Q: What is the target?

A: It is an XRE family transcriptional regulator from Comamonadaceae, possibly just one domain of it. All structures and binding effects described here come from computation, not from measurement.

Q: The target sequence is: MDNLKTRILGMKTEERDQLASSAGTTRGLLNQIAFGGKQIELGLADCFVALLPGLTLDGIPLTERARRQAKVRASAKRRRPAVAEAEQGV

The starting design, a 69-residue minibinder, is: SNLSPEKRKELEKEIRRKIREFRELMPEAFRIIIAREGPKATAESLRKVYLNGLKNFQEYLRDLIRENQ

Predicted starting complex, target first:
Amino acid sequence: MDNLKTRILGMKTEERDQLASSAGTTRGLLNQIAFGGKQIELGLADCFVALLPGLTLDGIPLTERARRQAKVRASAKRRRPAVAEAEQGV
Amino acid sequence: SNLSPEKRKELEKEIRRKIREFRELMPEAFRIIIAREGPKATAESLRKVYLNGLKNFQEYLRDLIRENQ
């Protein structure tokens, strides 16, 4: 599976600068993600998913908070709002 | 540059750990390129990823050392 660390690892300086600029971050933070064990929050992770074809959140080192937020978001997408169905069924 | 002997030893251990992690990361990157490009992956494609990876890792190590002085 494609992952953010290996995508950054193989980029030349110009590509890393462009990625950092497009995501609103720095080349130094990209290096911290690739080599430093840096975990990132969901907002930045979503930017990388949007910018890098083939990348999903499963390939991104998320903070614990971001992992929880992603799980809640994924669960909400699979469930229809129970409130609307409960109101109709009463 | 004014690290205690204990802190310098800790930094050396961290650098060795990062070098080991880097050596493990490169084969994973190669596997991904081969999966994406199939049998057409060339020695030059892999060499370029290796050289970019090495340059990027050297930049990281330089910054790590600077931040701990």

Where do they meet?

A: The target's mostly helical site offers hydrophobic L9 and F35, exposed backbone from I8 to M11, and positively charged R16 and R27. Binder helix 1 lies against target T6, L9 and F35. Helix 2 also meets F35 and reaches that backbone stretch and both arginines.

Q: What does E59K do in binder helix 2?

A: Computed binding goes down sharply. The glutamate forms salt bridges with target R16 and R27 and a hydrogen bond to N31, whereas lysine finds no lasting partner. The arginines probably repel its positive charge, and packing along binder helix 1 shifts too. The starting design remains the current lead.

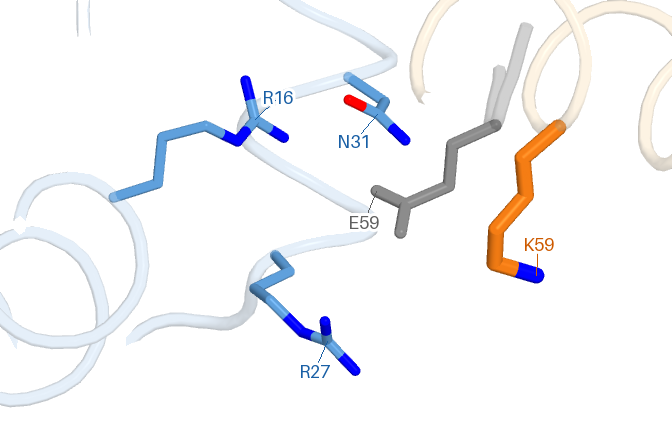
E59K with target R16, R27 and N31, showing the old side chain in gray, the new one in orange and target residues in blue. Each close-up shows one of several predicted models, with close polar atoms joined by dashes; a bond that most other predictions lack is treated as absent in the text.

Q: What about M26V in helix 1?

A: It is expected to help, and this variant becomes the current lead. Methionine rests against target L9, while the shorter valine only grazes it, so the contacts do not explain the gain. Subsequent variants carry V26.

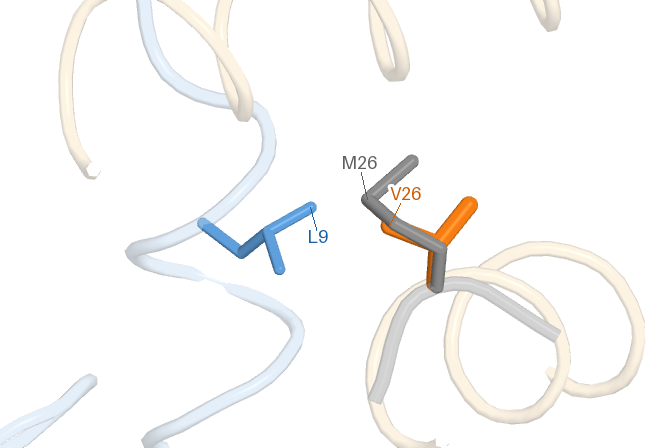
M26V beside target L9.

Q: How does Y60W in helix 2 fare?

A: It is predicted to be strongly deleterious. Tyrosine lies against target N31, F35 and G36. The larger tryptophan may not fit there, but its placement is too uncertain to describe new contacts.

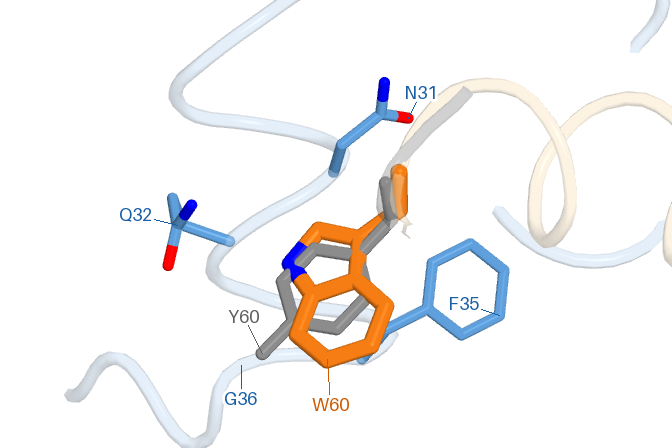
Y60W with target N31, Q32, F35 and G36.

Q: And N56D, on the same helix?

A: The modelled interaction gets much weaker. Asparagine hydrogen-bonds to target R16 and the backbone of L9 and M11. Aspartate gains salt bridges with R16 and R27 but loses the backbone bonds, and some helix 1 packing disappears. Charge attraction apparently cannot replace an amide that donates hydrogen bonds.

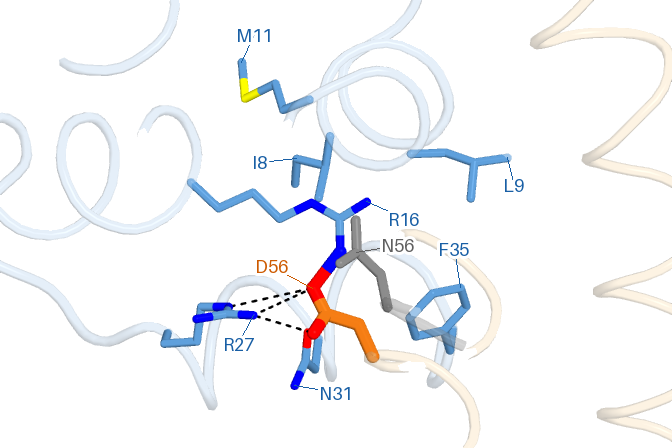
N56D with target I8, L9, M11, R16, R27, N31 and F35.

Q: What happens with V49L in helix 2?

A: It is predicted to be neutral. Either side chain only brushes target L9 and G10. Binder L25 picks up a contact with target K5, but the edit is not kept.

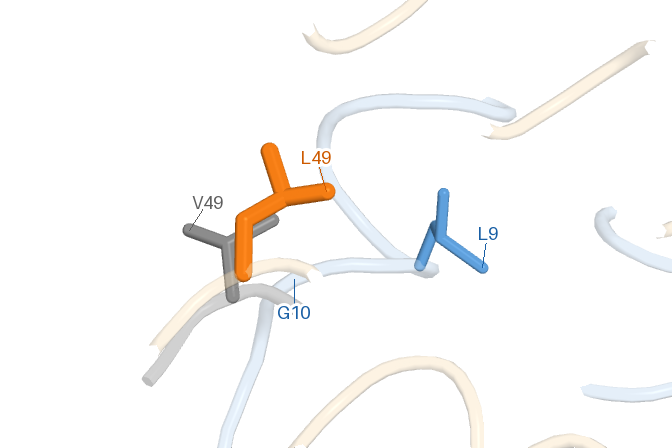
V49L near target L9 and G10.

Q: K18D reverses a charge in helix 1. What follows?

A: Computed binding stays about level, so the current lead keeps K18. Lysine's hydrogen bond to the backbone of target F35 goes, and aspartate hardly reaches F35 or G36. New packing of binder L25 on target K5, and binder Y60 on target Q32, may compensate.

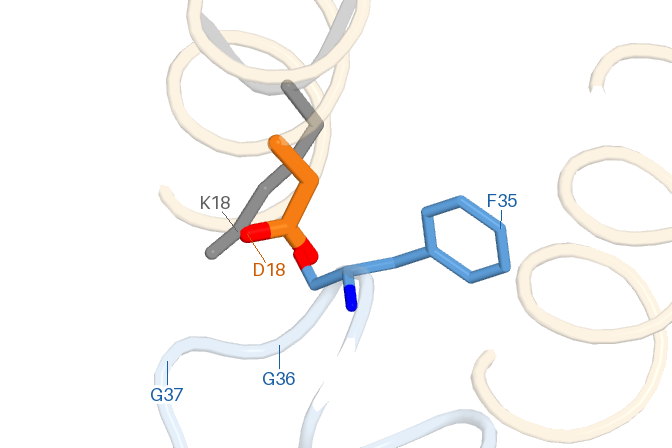
K18D with target F35, G36 and G37.

Q: What does A29G do in helix 1?

A: It is expected to hurt badly. Alanine's methyl group sits against target T6, while glycine makes only glancing contact with T6 and L9. Lost packing and glycine's tendency to loosen helices could both contribute.

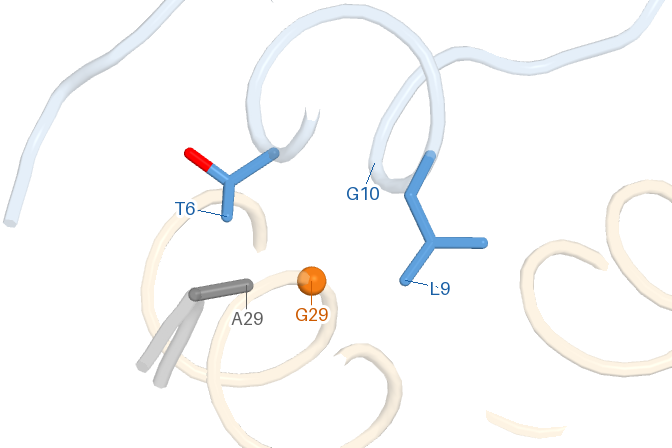
A29G with target T6, L9 and G10.

Q: And Y60D in helix 2?

A: Computed binding falls steeply. The model cannot place the aspartate reliably, so its contacts are unknown. A short, charged side chain is plausibly a poor substitute for a ring covering target N31, F35 and G36.

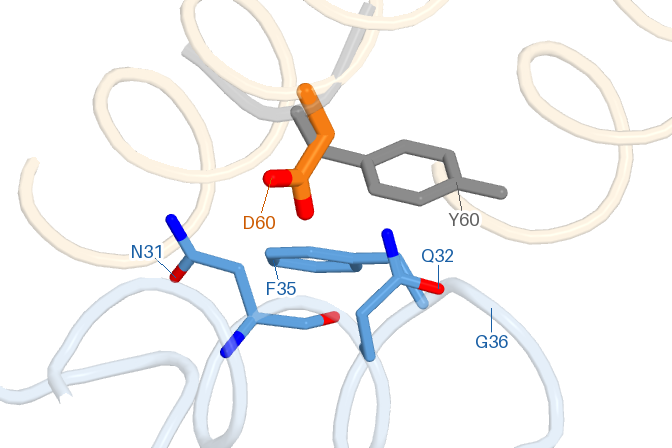
Y60D laid onto the earlier design's pose, with target N31, Q32, F35 and G36.

Q: How does K18L in helix 1 compare with the current lead?

A: The modelled interaction gets far weaker. Leucine loses the bond to target F35's backbone and scarcely meets that residue, while binder Y60 gains contact with target Q32. Aspartate loses the same bond without a predicted penalty, so these contacts leave the drop unexplained.

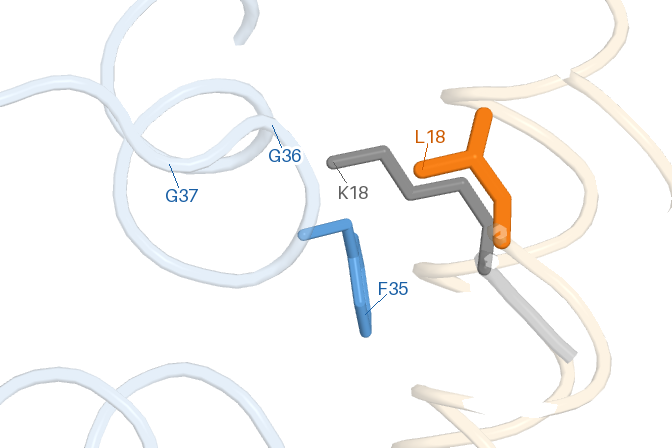
K18L with target F35, G36 and G37.

Q: What about F57M in helix 2?

A: This edit is predicted to be deleterious. Both side chains lean on target F35, but a rigid aromatic ring may match that phenylalanine better than flexible methionine does.

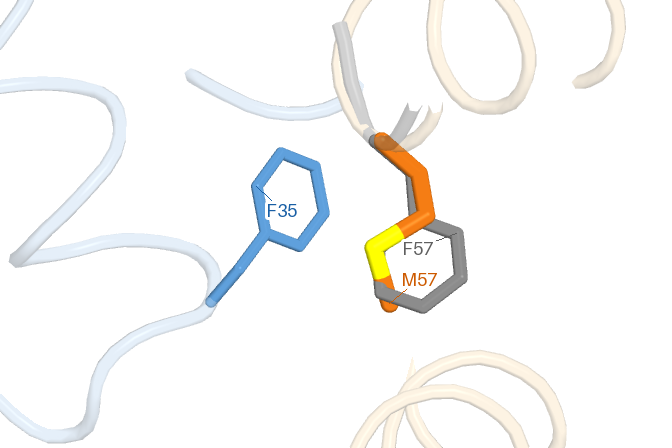
F57M beside target F35.

Q: Does E21R in helix 1 change anything?

A: It is expected to make little difference and is not carried forward. Glutamate skims target F35, and arginine skims F35 and G37. Binder K18 moves its hydrogen bond from the backbone of target F35 to that of G36.

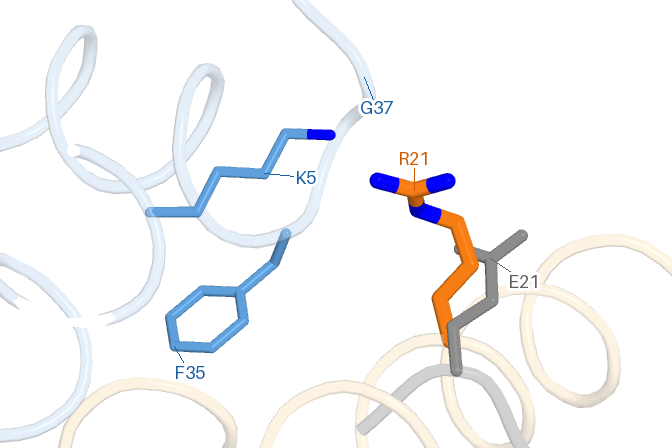
E21R with target K5, F35 and G37.

Q: What comes of P27L in helix 1?

A: Computed binding goes up, making this variant the current lead. Neither residue keeps contact with the target, but binder L25 now meets target K5, and binder V26 settles against target L9. Proline lacks the backbone hydrogen used in helical bonding, so replacing it may let its neighbours sit better.

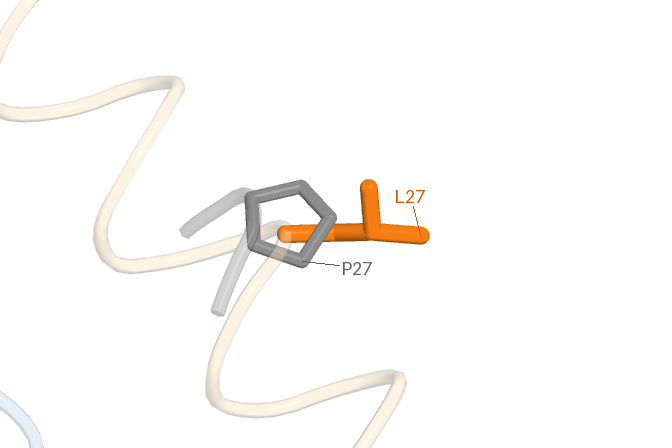
P27L, with no target residue close enough to be drawn.

Q: With V26 and L27 in place, what does nearby L25I do?

A: It is expected to hurt. Leucine spans target K5, T6, L9 and F35, whereas isoleucine retains only L9. The two are the same size, which suggests that branching next to the backbone gives a less suitable shape.

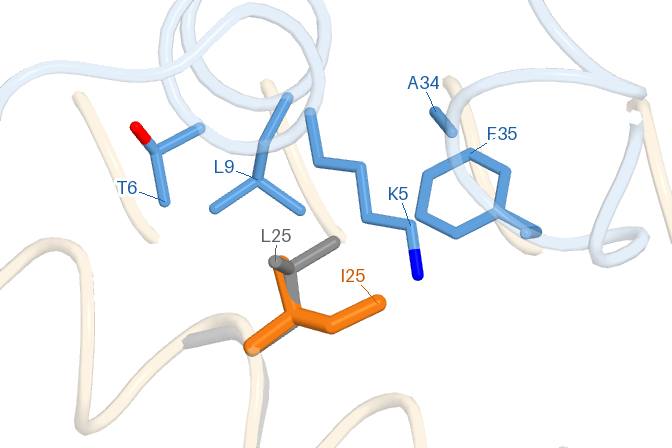
L25I with target K5, T6, L9, A34 and F35.

Q: And Y60M in helix 2?

A: The modelled interaction gets weaker. Methionine preserves tyrosine's packing against target N31 and F35 but misses G36. Taken with tryptophan and aspartate, this suggests a preference for tyrosine's particular size and flat shape.

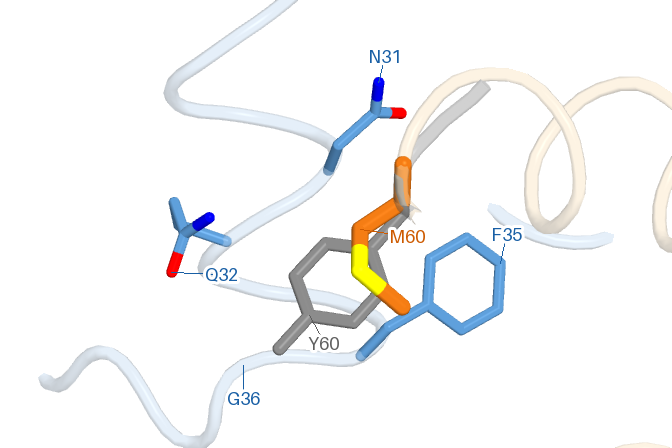
Y60M with target N31, Q32, F35 and G36.

Q: What is the effect of G53K in helix 2?

A: It is predicted to be highly deleterious. Glycine's backbone hydrogen-bonds directly to that of target L9. Lysine still bonds to that backbone, and binder Y60 gains target Q32, but binder F22 and V26 lose L9, and binder L25 loses target T6. The added bulk probably disturbs a close fit.

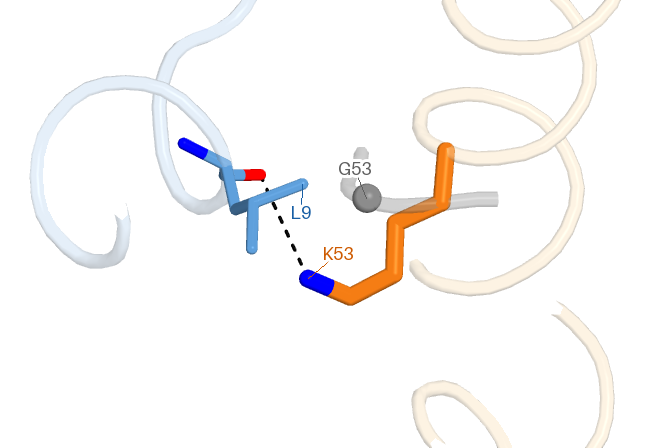
G53K beside target L9.

Q: How about N56L, a turn further along?

A: Computed binding goes down. Leucine fits against target R16, N31 and F35 but cannot make asparagine's hydrogen bonds to R16 and the backbone of I8, L9 and M11. Binder E59 also loses its salt bridge to target R16. As with aspartate, the missing amide is the likely cause.

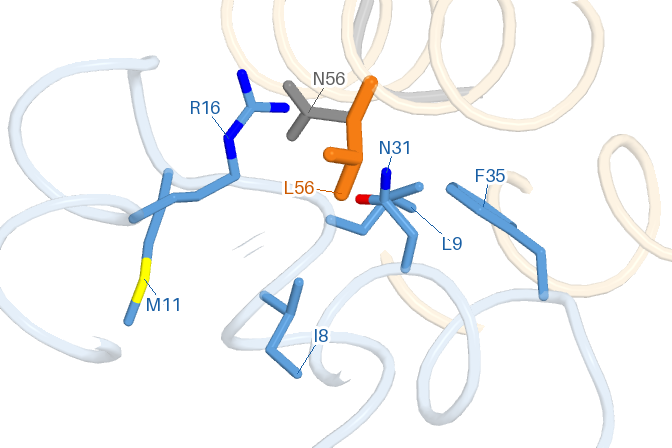
N56L with target I8, L9, M11, R16, N31 and F35.

Q: Which design comes out best overall?

A: The M26V/P27L variant, whose predicted binding is far stronger than the starting design's and whose interface is modelled with confidence. Its sequence is: SNLSPEKRKELEKEIRRKIREFRELVLEAFRIIIAREGPKATAESLRKVYLNGLKNFQEYLRDLIRENQ

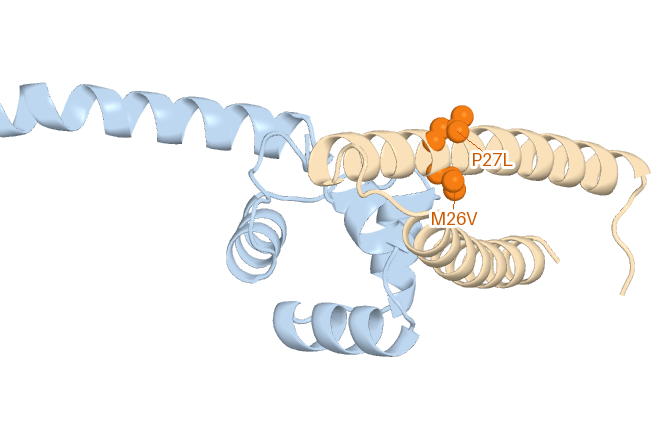
The final complex, with the target in pale blue, the binder in pale orange and the M26V/P27L side chains as orange spheres.

Q: What does this target want from a binder?

A: On binder helix 2, the predictions favor tiny G53 and the N56 amide against the target backbone, acidic E59 facing target R16 and R27, and aromatic F57 and Y60 around target F35. On helix 1, they favor hydrophobic L25, V26 and A29 over target T6 and L9, with leucine rather than proline at 27. Binder F22 and N52 also sit in the interface, though no variant tests them, while peripheral positions 21 and 49 tolerate the edits tried.

The predictions argue against bulk at binder position 53, losing the amide at 56, positive charge at 59, and trading the rings at 57 or 60 for methionine. They also disfavor tryptophan or aspartate at 60, leucine at 18, isoleucine at 25 and glycine at 29.